# Designing a nanobody against a TnpB endonuclease

The target is an RNA-guided endonuclease TnpB family protein from an unclassified Exiguobacterium, possibly just one domain of it.

Target sequence: MLKGYKYRLHPTAAQAEFLVRTIGCARFVYNKLLEDRIKIREEAKAGTGPKRKLPTPASYKPLFPFLAEADSLALANAKLHLDAAFAKFFAGTAGFPVFKSRRKARASYTTNNQHGTIRIEGDRVRLPKVGFIRFTQHRIFDGEIRSATVSMTKTGKFFVSLLVEQPDE

Starting nanobody, numbered sequentially like the target: QVQLQESGGGLVQPGGSLRLSCAASGSIFSFSDDGWYRQAPGKQREPVAISLLMIAIFYAEPVKGRFTISRDNAQNKVYLQMNSLKPEDTAVYYCWLDGFSPLHDSWGQGTQVTVSS

The two are predicted to dock like this:
């Protein structure tokens, strides 16, 4: 079964800057993809120009090169989150997806474990691209870490939620 | 429809300062991102300073420490403070404000900055 474990992160100033930048980039990509999806629908309705595919997160980097500074898996997860929001909309279980604002959006990003890119060693947790960050582990778990969601509070505190696959109890 | 108007460009000597201003003529959504791009003759438009909700701020390497982006939400204005200007900063500077709306113009008309002795 899958279970979430949330811990307080204690990043250095440089690590905190990376986390904040990745949060901002994940939100930006989510909003750009939503904007383009709306534009593609309107182009198809109007019959203007050839049909075009929804861009990938990476396709935004030529005009928005700052996206290369972020965890690229966070950008990929932003697309997956938008895809899920549209799936719920078409299923009739949610409204049309909305743009993420500072007030309305959680300050977070999600990333994935790829052959040990997320792991715990002592009082540190490794996250993709940013490396090992000090954290407070008040709970010990067994199982395989599948993904991590990094969040920041309004007071600038950082947390990580680890999604862990464990044997059924 | 939101329109963007830049101001504050002009001719300045090397080492001088300018403050660019960008005013929006309509409603700005609270989720808008903002920034400044520049384009020198014969070159592609490039980002100079980017602010993702004033949380994540990025500067192009040649301008780090010299340029500062800021935003006044009450006046719907974005600023670029440009200090220690160099001849290689000569370009048309464009305000970029992305409201993530298909009916919104994301770019201003541009303002010329010329750094010359």
């Amino acid at each position: 079964m899958l279970k979430g474990y949330k811990y307080r992160l204690h990043p250095t100033a440089a690590q905190a800057e990376f986390l904040v930048r990745t949060i901002g980039c994940a939100r930006f990509v989510y909003n750009k993809l939503l904007e383009d999806r709306i534009k593609i629908r309107e182009e198809a309705k109007a019959g203007t120009g050839p049909k075009r595919k929804l861009p990938t997160p990476a396709s935004y980097k030529p005009l928005f090169p700052f996206l290369a500074e972020a965890d690229s898996l966070a950008l990929a997860n932003a697309k997956l989150h938008l895809d899920a929001a549209f799936a719920k909309f078409f299923a009739g279980t949610a409204g049309f997806p909305v743009f993420k604002s500072r007030r309305k959006a959680r300050a977070s990003y999600t990333t994935n474990n790829q052959h040990g890119t997320i792991r715990i060693e002592g009082d540190r947790v490794r996250l993709p691209k940013v490396g090992f960050i000090r954290f407070t582990q008040h709970r010990i778990f067994d199982g395989e870490i599948r993904s991590a969601t990094v969040s920041m509070t309004k007071t600038g505190k950082f947390f990580v939620s680890l999604l862990v696959e464990q044997p059924d109890e | 429809q939101v329109q963007l108007q830049e101001s504050g460009g002009g001719l300045v000597q090397p080492g001088g300062s300018l403050r660019l201003s960008c005013a929006a003529s309509g409603s700005i959504f609270s989720f808008s991102d903002d920034g400044w791009y520049r384009q020198a003759p014969g070159k592609q438009r490039e980002p100079v300073a980017i602010s993702l909700l004033m949380i994540a701020i990025f500067y192009a390497e040649p301008v780090k420490g010299r340029f500062t982006i800021s935003r006044d939400n009450a006046q719907n204005k974005v600023y670029l403070q440009m200090n220690s200007l160099k001849p290689e900063d000569t370009a048309v500077y464009y305000c970029w404000l992305d409201g993530f709306s298909p009916l919104h113009d994301s770019w201003g008309q541009g303002t010329q900055v010329t750094v010359s002795s």

Every structure and binding effect described here comes from computation, and none has been measured.

## CDR3 and its neighbours

Step 1, F31A+F100V+S101H, ranks far lower than the starting design. The binder's Phe100 lies against target Phe28, Asn31, Lys32 and Phe99, but the smaller valine reaches only Phe99, which the new His101 also meets. Binder position 31 loses its backbone hydrogen bond to target Arg27 and its contact with target Ser101. Shrinking both aromatics probably leaves too much surface uncovered.

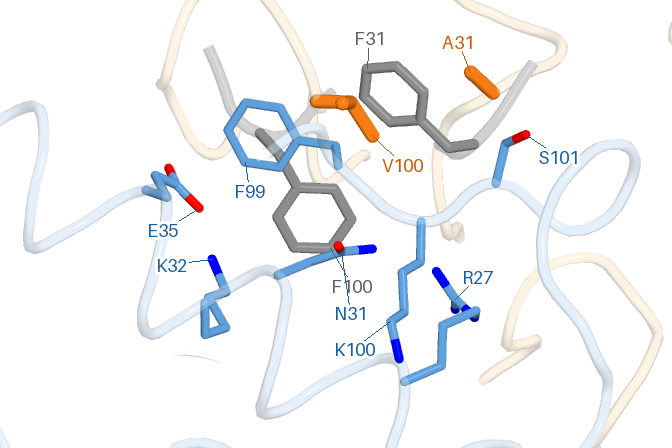
F100V and F31A near target Arg27, Asn31 and Phe99, with old side chains gray, new ones orange and target residues blue. Here and below, any dashes link polar atoms that lie close in one sampled model; the description keeps to bonds found in a majority of the models.

M54N+L103G, in step 2, is predicted to stabilize the complex and becomes the running best. Binder position 54 makes no lasting target contact before or after, and Gly103 only grazes target Lys39, so the contacts do not explain the gain.

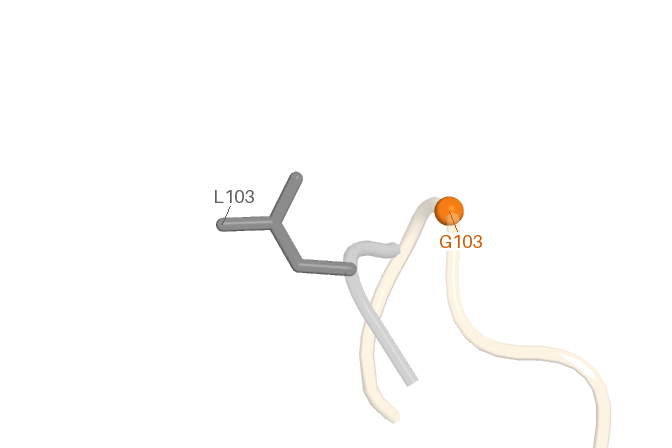
L103G, with no target residue close enough to draw.

## CDR2 and the patch around target Phe66

Step 3 tries L52Y+F58Y, which is expected to hurt badly; no reliable binding pose emerges. In the running best, binder Leu52 sits against target Gly24, Cys25, Phe28 and Phe66, while Phe58 covers target Arg21, Cys25, Phe66 and Glu69. This largely nonpolar patch may lack room for the tyrosines or partners for their hydroxyls.

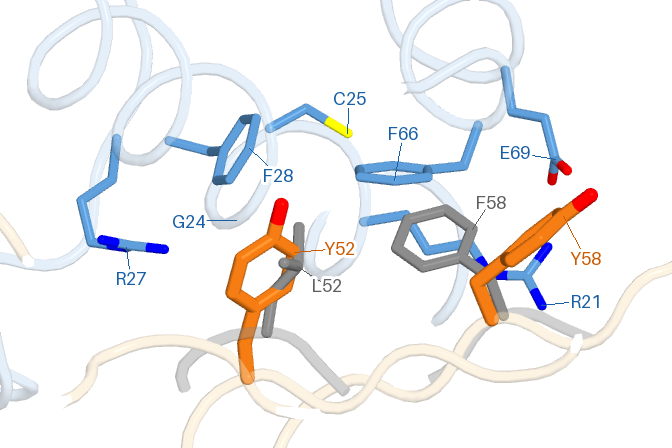
L52Y and F58Y laid onto the earlier pose, near target Gly24, Cys25 and Phe66.

With F29I+F58W in step 4, the binder is predicted to bind much more weakly. Its position 29 stays off the target. Trp58 hydrogen-bonds to target Glu69 and touches Pro65 and Phe66, but gives up Arg21 and Cys25, suggesting that the larger ring fits less well.

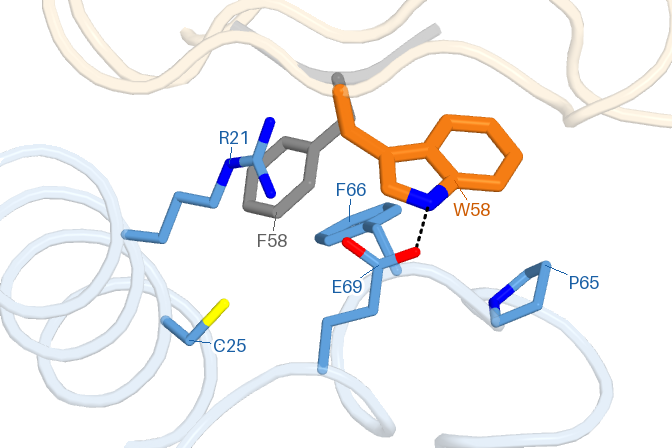
F58W among target Arg21, Cys25, Pro65, Phe66 and Glu69.

Step 5, S32W+L52N, ranks far lower too, and its pose is uncertain. Binder Ser32 has no steady contact to lose, whereas Leu52 gives way to a polar amide poorly suited to a greasy site. The bulky tryptophan could also be responsible.

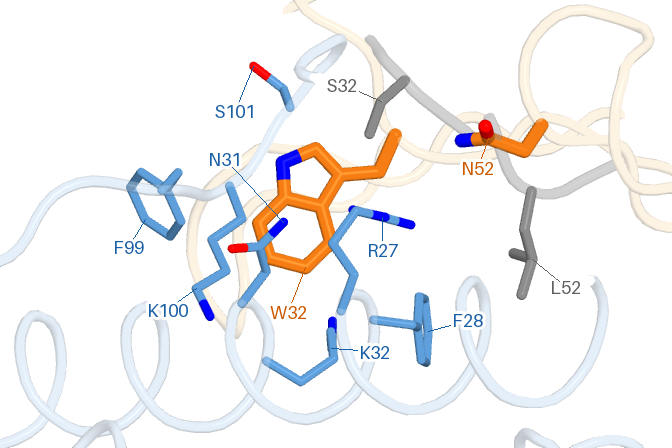
L52N and S32W superimposed on the earlier pose, near target Arg27, Phe28 and Phe99.

## CDR1, CDR3 and the target's charged residues

S30E+D98Y, in step 6, is predicted to bind more tightly and is carried forward. Binder Asp98 forms a salt bridge with target Lys32 but sits near the like-charged Glu35. Tyrosine removes that repulsion, rests on target Phe28, Asn31 and Lys32, and hydrogen-bonds to Glu35 and the Asn31 backbone, while binder Phe100 lets go of Asn31 and Lys32. Glu30 adds a salt bridge to target Arg103 where serine had no steady contact. Either mutation could account for the gain.

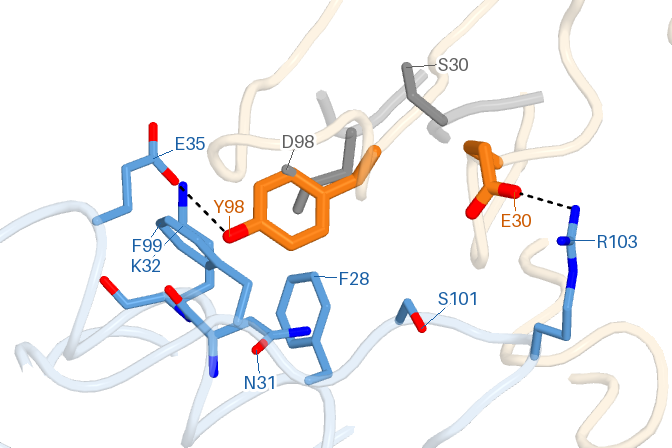
D98Y and S30E with target Phe28, Asn31, Lys32, Glu35 and Arg103.

Step 7 adds F31D+D34V+F100N, which is expected to help, and this becomes the running best. By now binder Phe31 merely brushes target Arg102, and Phe100 has no stable contact. Asp31 hydrogen-bonds to the target's Arg102 backbone and Asn100 to target Arg27 and Asn31, while binder position 34 stays off the interface. Trading idle rings for polar partners plausibly outweighs binder Leu52 slipping off target Phe28.

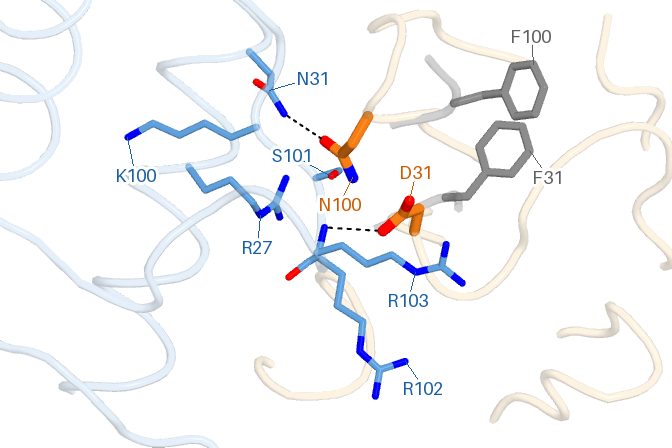
F100N and F31D near target Arg27, Asn31 and Arg102, with the old binder laid onto the new pose.

In step 8, D33N+S101V is predicted to be very harmful. Binder Asp33 pairs with target Arg27; neutral asparagine loses that salt bridge and leans on target Phe28. Val101 drops the serine's faint contacts, and binder Asn100 loses its hydrogen bonds. The polar network around Arg27 seems to unravel.

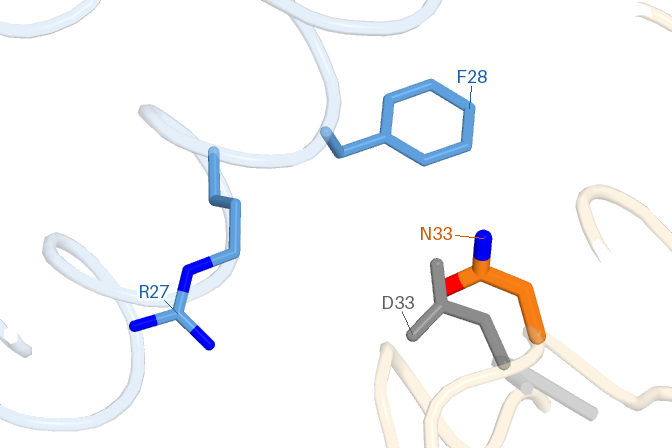
D33N beside target Arg27 and Phe28.

Step 9, D33E+A56D+S101Y, is predicted to destabilize the complex greatly and yields no trustworthy pose. Glutamate keeps the charge that binder Asp33 offers target Arg27 but lengthens its reach. Aspartate puts a charge where binder Ala56 nestles against target Val20 and Arg21, and tyrosine adds bulk at a marginal contact. Any of these could be the cause.

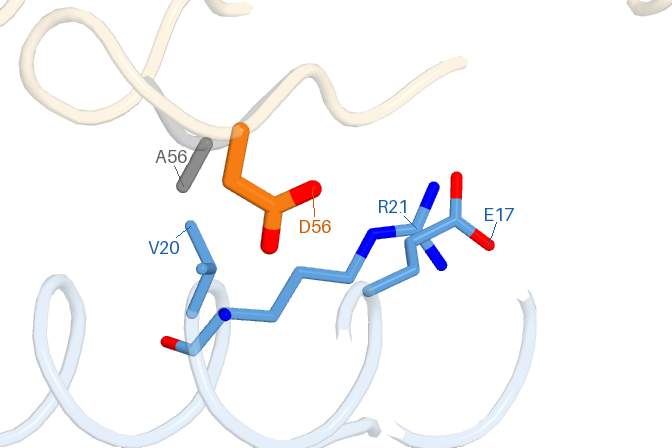
A56D laid onto the earlier pose, near target Glu17, Val20 and Arg21.

F29V+D105E, in step 10, ranks about level with the running best and is not kept. Binder position 29 again makes no steady contact. Glu105 gives up the aspartate's salt bridge to target Lys32 and only skims Glu35, Leu63 and Phe64. A new salt bridge from binder Asp31 to target Arg102 may compensate.

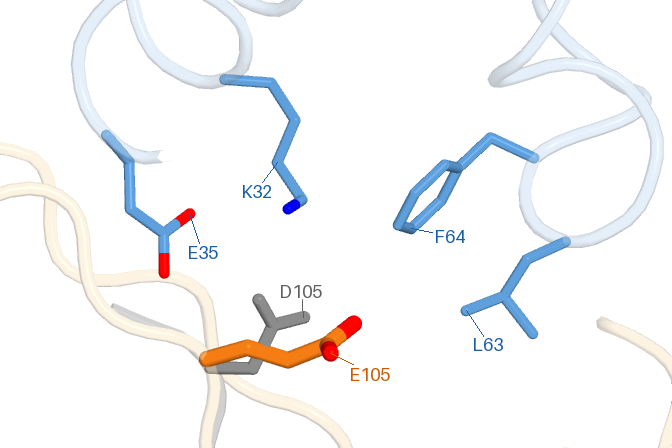
D105E near target Lys32, Glu35, Leu63 and Phe64.

Step 11, D33N+L53D, is predicted to be harmless but no better, so the running best stands. Binder position 33 again loses its salt bridge to target Arg27. This time Asp53 supplies one, while keeping the leucine's contacts with target Arg27 and Arg102. The comparison with step 8 suggests that Arg27 needs an acidic partner, which either position can provide.

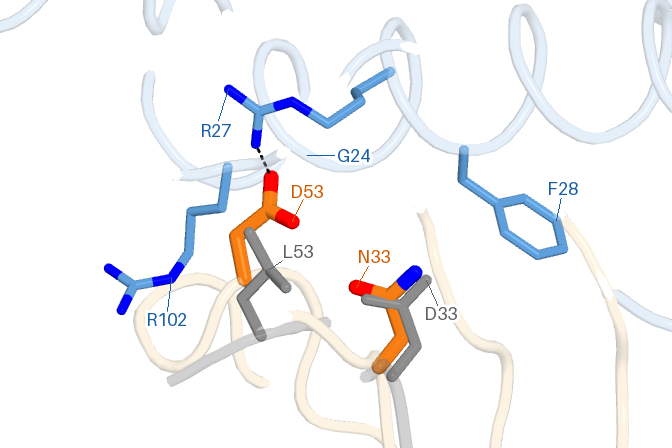
L53D and D33N around target Gly24, Arg27, Phe28 and Arg102.

## Across CDR2 and the flanking loops

I50M+L53W+N100W, in step 12, ranks far lower. Binder Met50 touches target Phe66 as isoleucine does. Trp53 spreads onto target Ile23, Ser101, Ala105 and Ala107, and Trp100 swaps the asparagine's hydrogen bonds for packing on target Phe28, Asn31, Lys32 and Phe99. Meanwhile, binder Tyr37 loses target Leu63 and Leu52 loses Gly24, so the added bulk may be prying other parts of the interface apart.

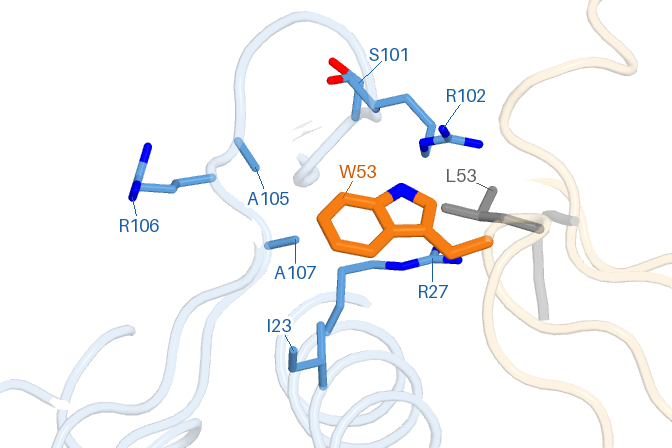
L53W among target Ile23, Arg27, Ser101, Arg102, Ala105 and Ala107.

For D31L+A56G+D105E, step 13, the prediction is much weaker binding. Binder Leu31 retains a hydrogen bond to target Arg102 through its own backbone, and Glu105 keeps the bridge to target Lys32. Gly56, however, loses target Val20 and Arg21. Binder Leu52 also leaves target Gly24 and Cys25, and Asp33 switches from Arg27 to Arg102. Since D105E was tolerated in step 10, the other mutations are likelier causes.

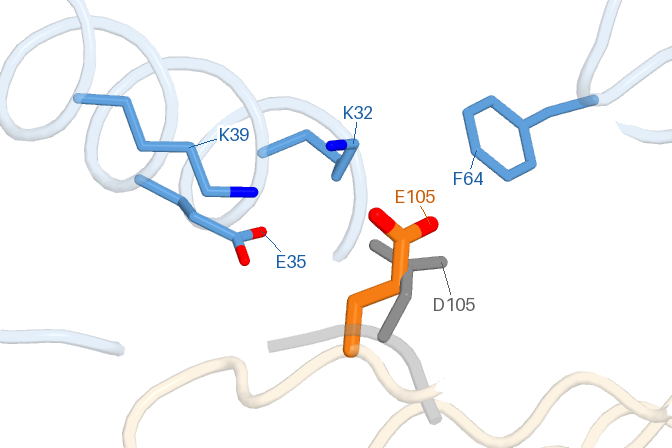
D105E near target Lys32, Glu35, Lys39 and Phe64.

Step 14, W96F+N100D+G103M, is expected to hurt severely, and the binder cannot be placed with confidence. Its Trp96 normally rests on target Phe28 and Phe64, which a smaller ring may cover poorly. Asp100 lacks the asparagine's hydrogen-bond donor, and Met103 adds bulk where glycine just brushes the target. Their effects cannot be separated.

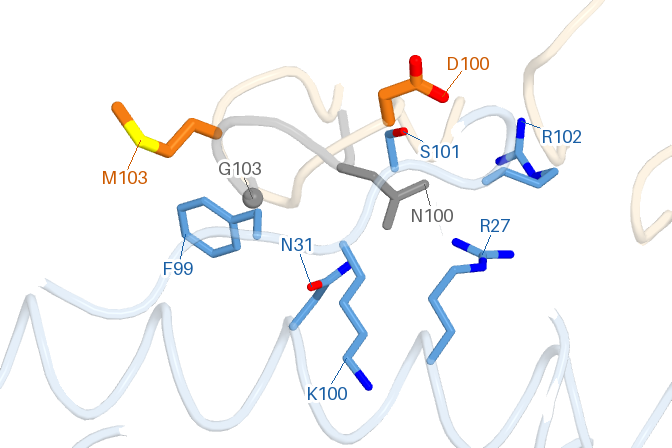
N100D and G103M superimposed on the earlier pose, near target Arg27, Asn31 and Phe99.

In step 15, L52I+I57F+F58L ranks far lower, again without a dependable pose. Binder Ile57 bonds to target Arg21 through its backbone, which phenylalanine could in principle also do. Isoleucine changes the branching at position 52, and leucine removes the ring at 58. Everything stays hydrophobic, so shape probably matters here as well.

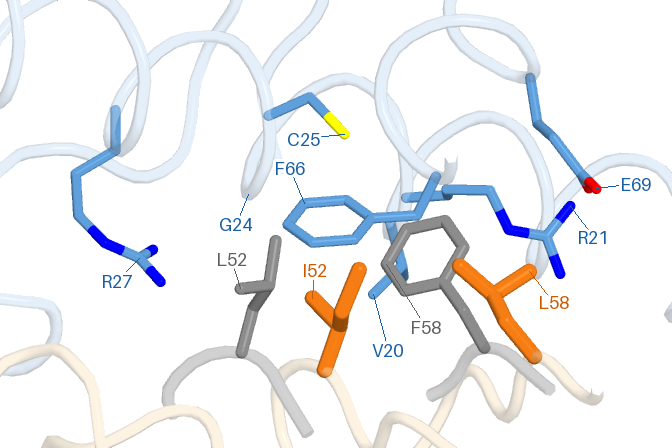
F58L and L52I near target Arg21, Gly24, Cys25 and Phe66.

Step 16, E30Y+D33N, is predicted to destabilize the complex substantially. In the running best, binder Glu30 now pairs with target Arg102 and Asp33 with Arg27. Both salt bridges vanish, leaving only glancing contacts, and binder Asn100 also loses its bond to Arg27. Unlike in step 11, no new acid fills in, which likely explains the difference.

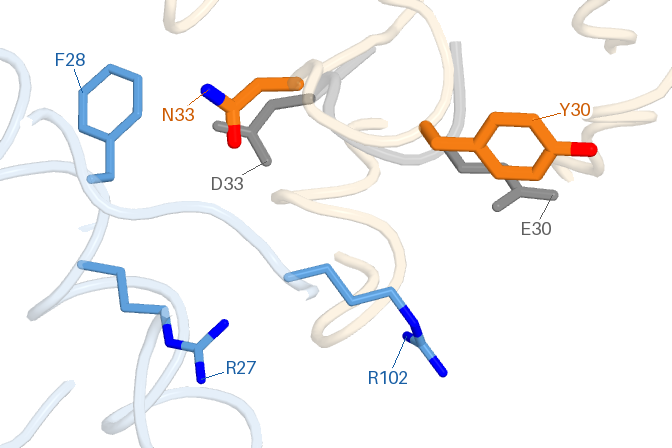
E30Y and D33N with target Arg27, Phe28 and Arg102.

A56Y+F58M, in step 17, is predicted to be strongly harmful. Binder Tyr56 keeps target Arg21 but loses Val20, and Met58 leaves Arg21 and Cys25 for Pro65 while still touching Phe66 and Glu69. The pose shifts, pulling binder Leu52 off target Gly24 and Cys25 and breaking Ile57's backbone bond to Arg21. A large ring in place of alanine may push CDR2 out of its seat.

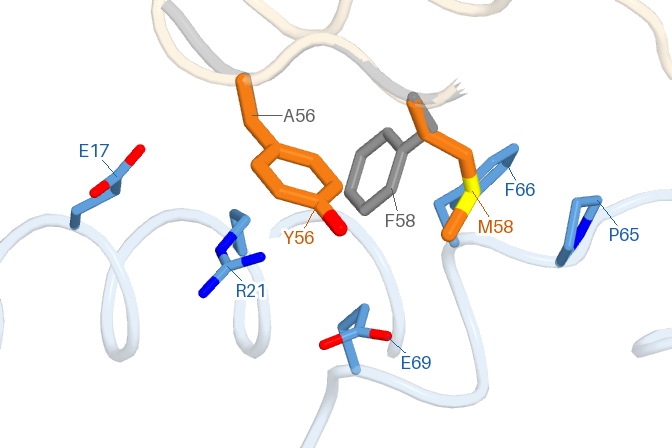
F58M and A56Y near target Arg21, Pro65, Phe66 and Glu69, with the old binder laid onto the new pose.

## What this target wants

The best design overall comes from step 7 and carries S30E+F31D+D34V+M54N+D98Y+F100N+L103G. It ranks far higher than the start, with a confidently predicted interface.

Final sequence: QVQLQESGGGLVQPGGSLRLSCAASGSIFEDSDVGWYRQAPGKQREPVAISLLNIAIFYAEPVKGRFTISRDNAQNKVYLQMNSLKPEDTAVYYCWLYGNSPGHDSWGQGTQVTVSS

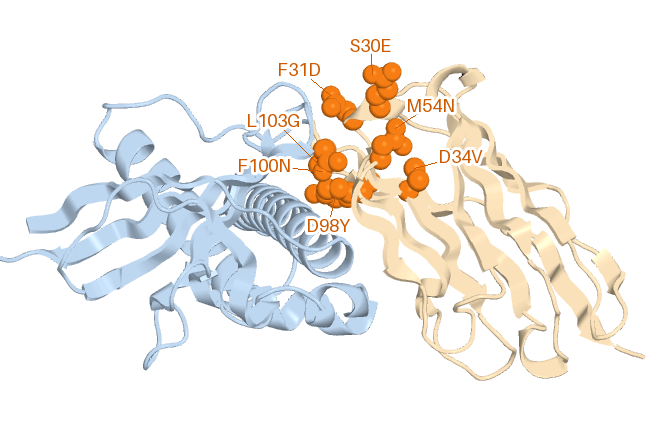
The final complex, with the target pale blue, the binder pale orange and side chains that differ from the start as orange spheres.

The predictions favor a closely fitted nonpolar core. Binder Leu52 and Phe58 cover target Cys25 and Phe66, small Ala56 fits against Val20 and Arg21, and Trp96 meets Phe28 and Phe64. Binder Ile50, framework Tyr37 and Pro47, and the Ile57 backbone support them.

Around that core, they favor acids facing the target's arginines: binder Glu30 and Asp31 near Arg102, and Asp33, or possibly Asp53, at Arg27. In CDR3 they favor Tyr98, which both packs and hydrogen-bonds near target Lys32 and Glu35, together with polar Asn100 at target Arg27 and Asn31.

They disfavor leaving target Arg27 without an acidic partner, adding large rings at binder positions 53 and 100 together, and reshaping positions 52, 56 or 58. Because every step combines mutations, these preferences are inferences about individual positions.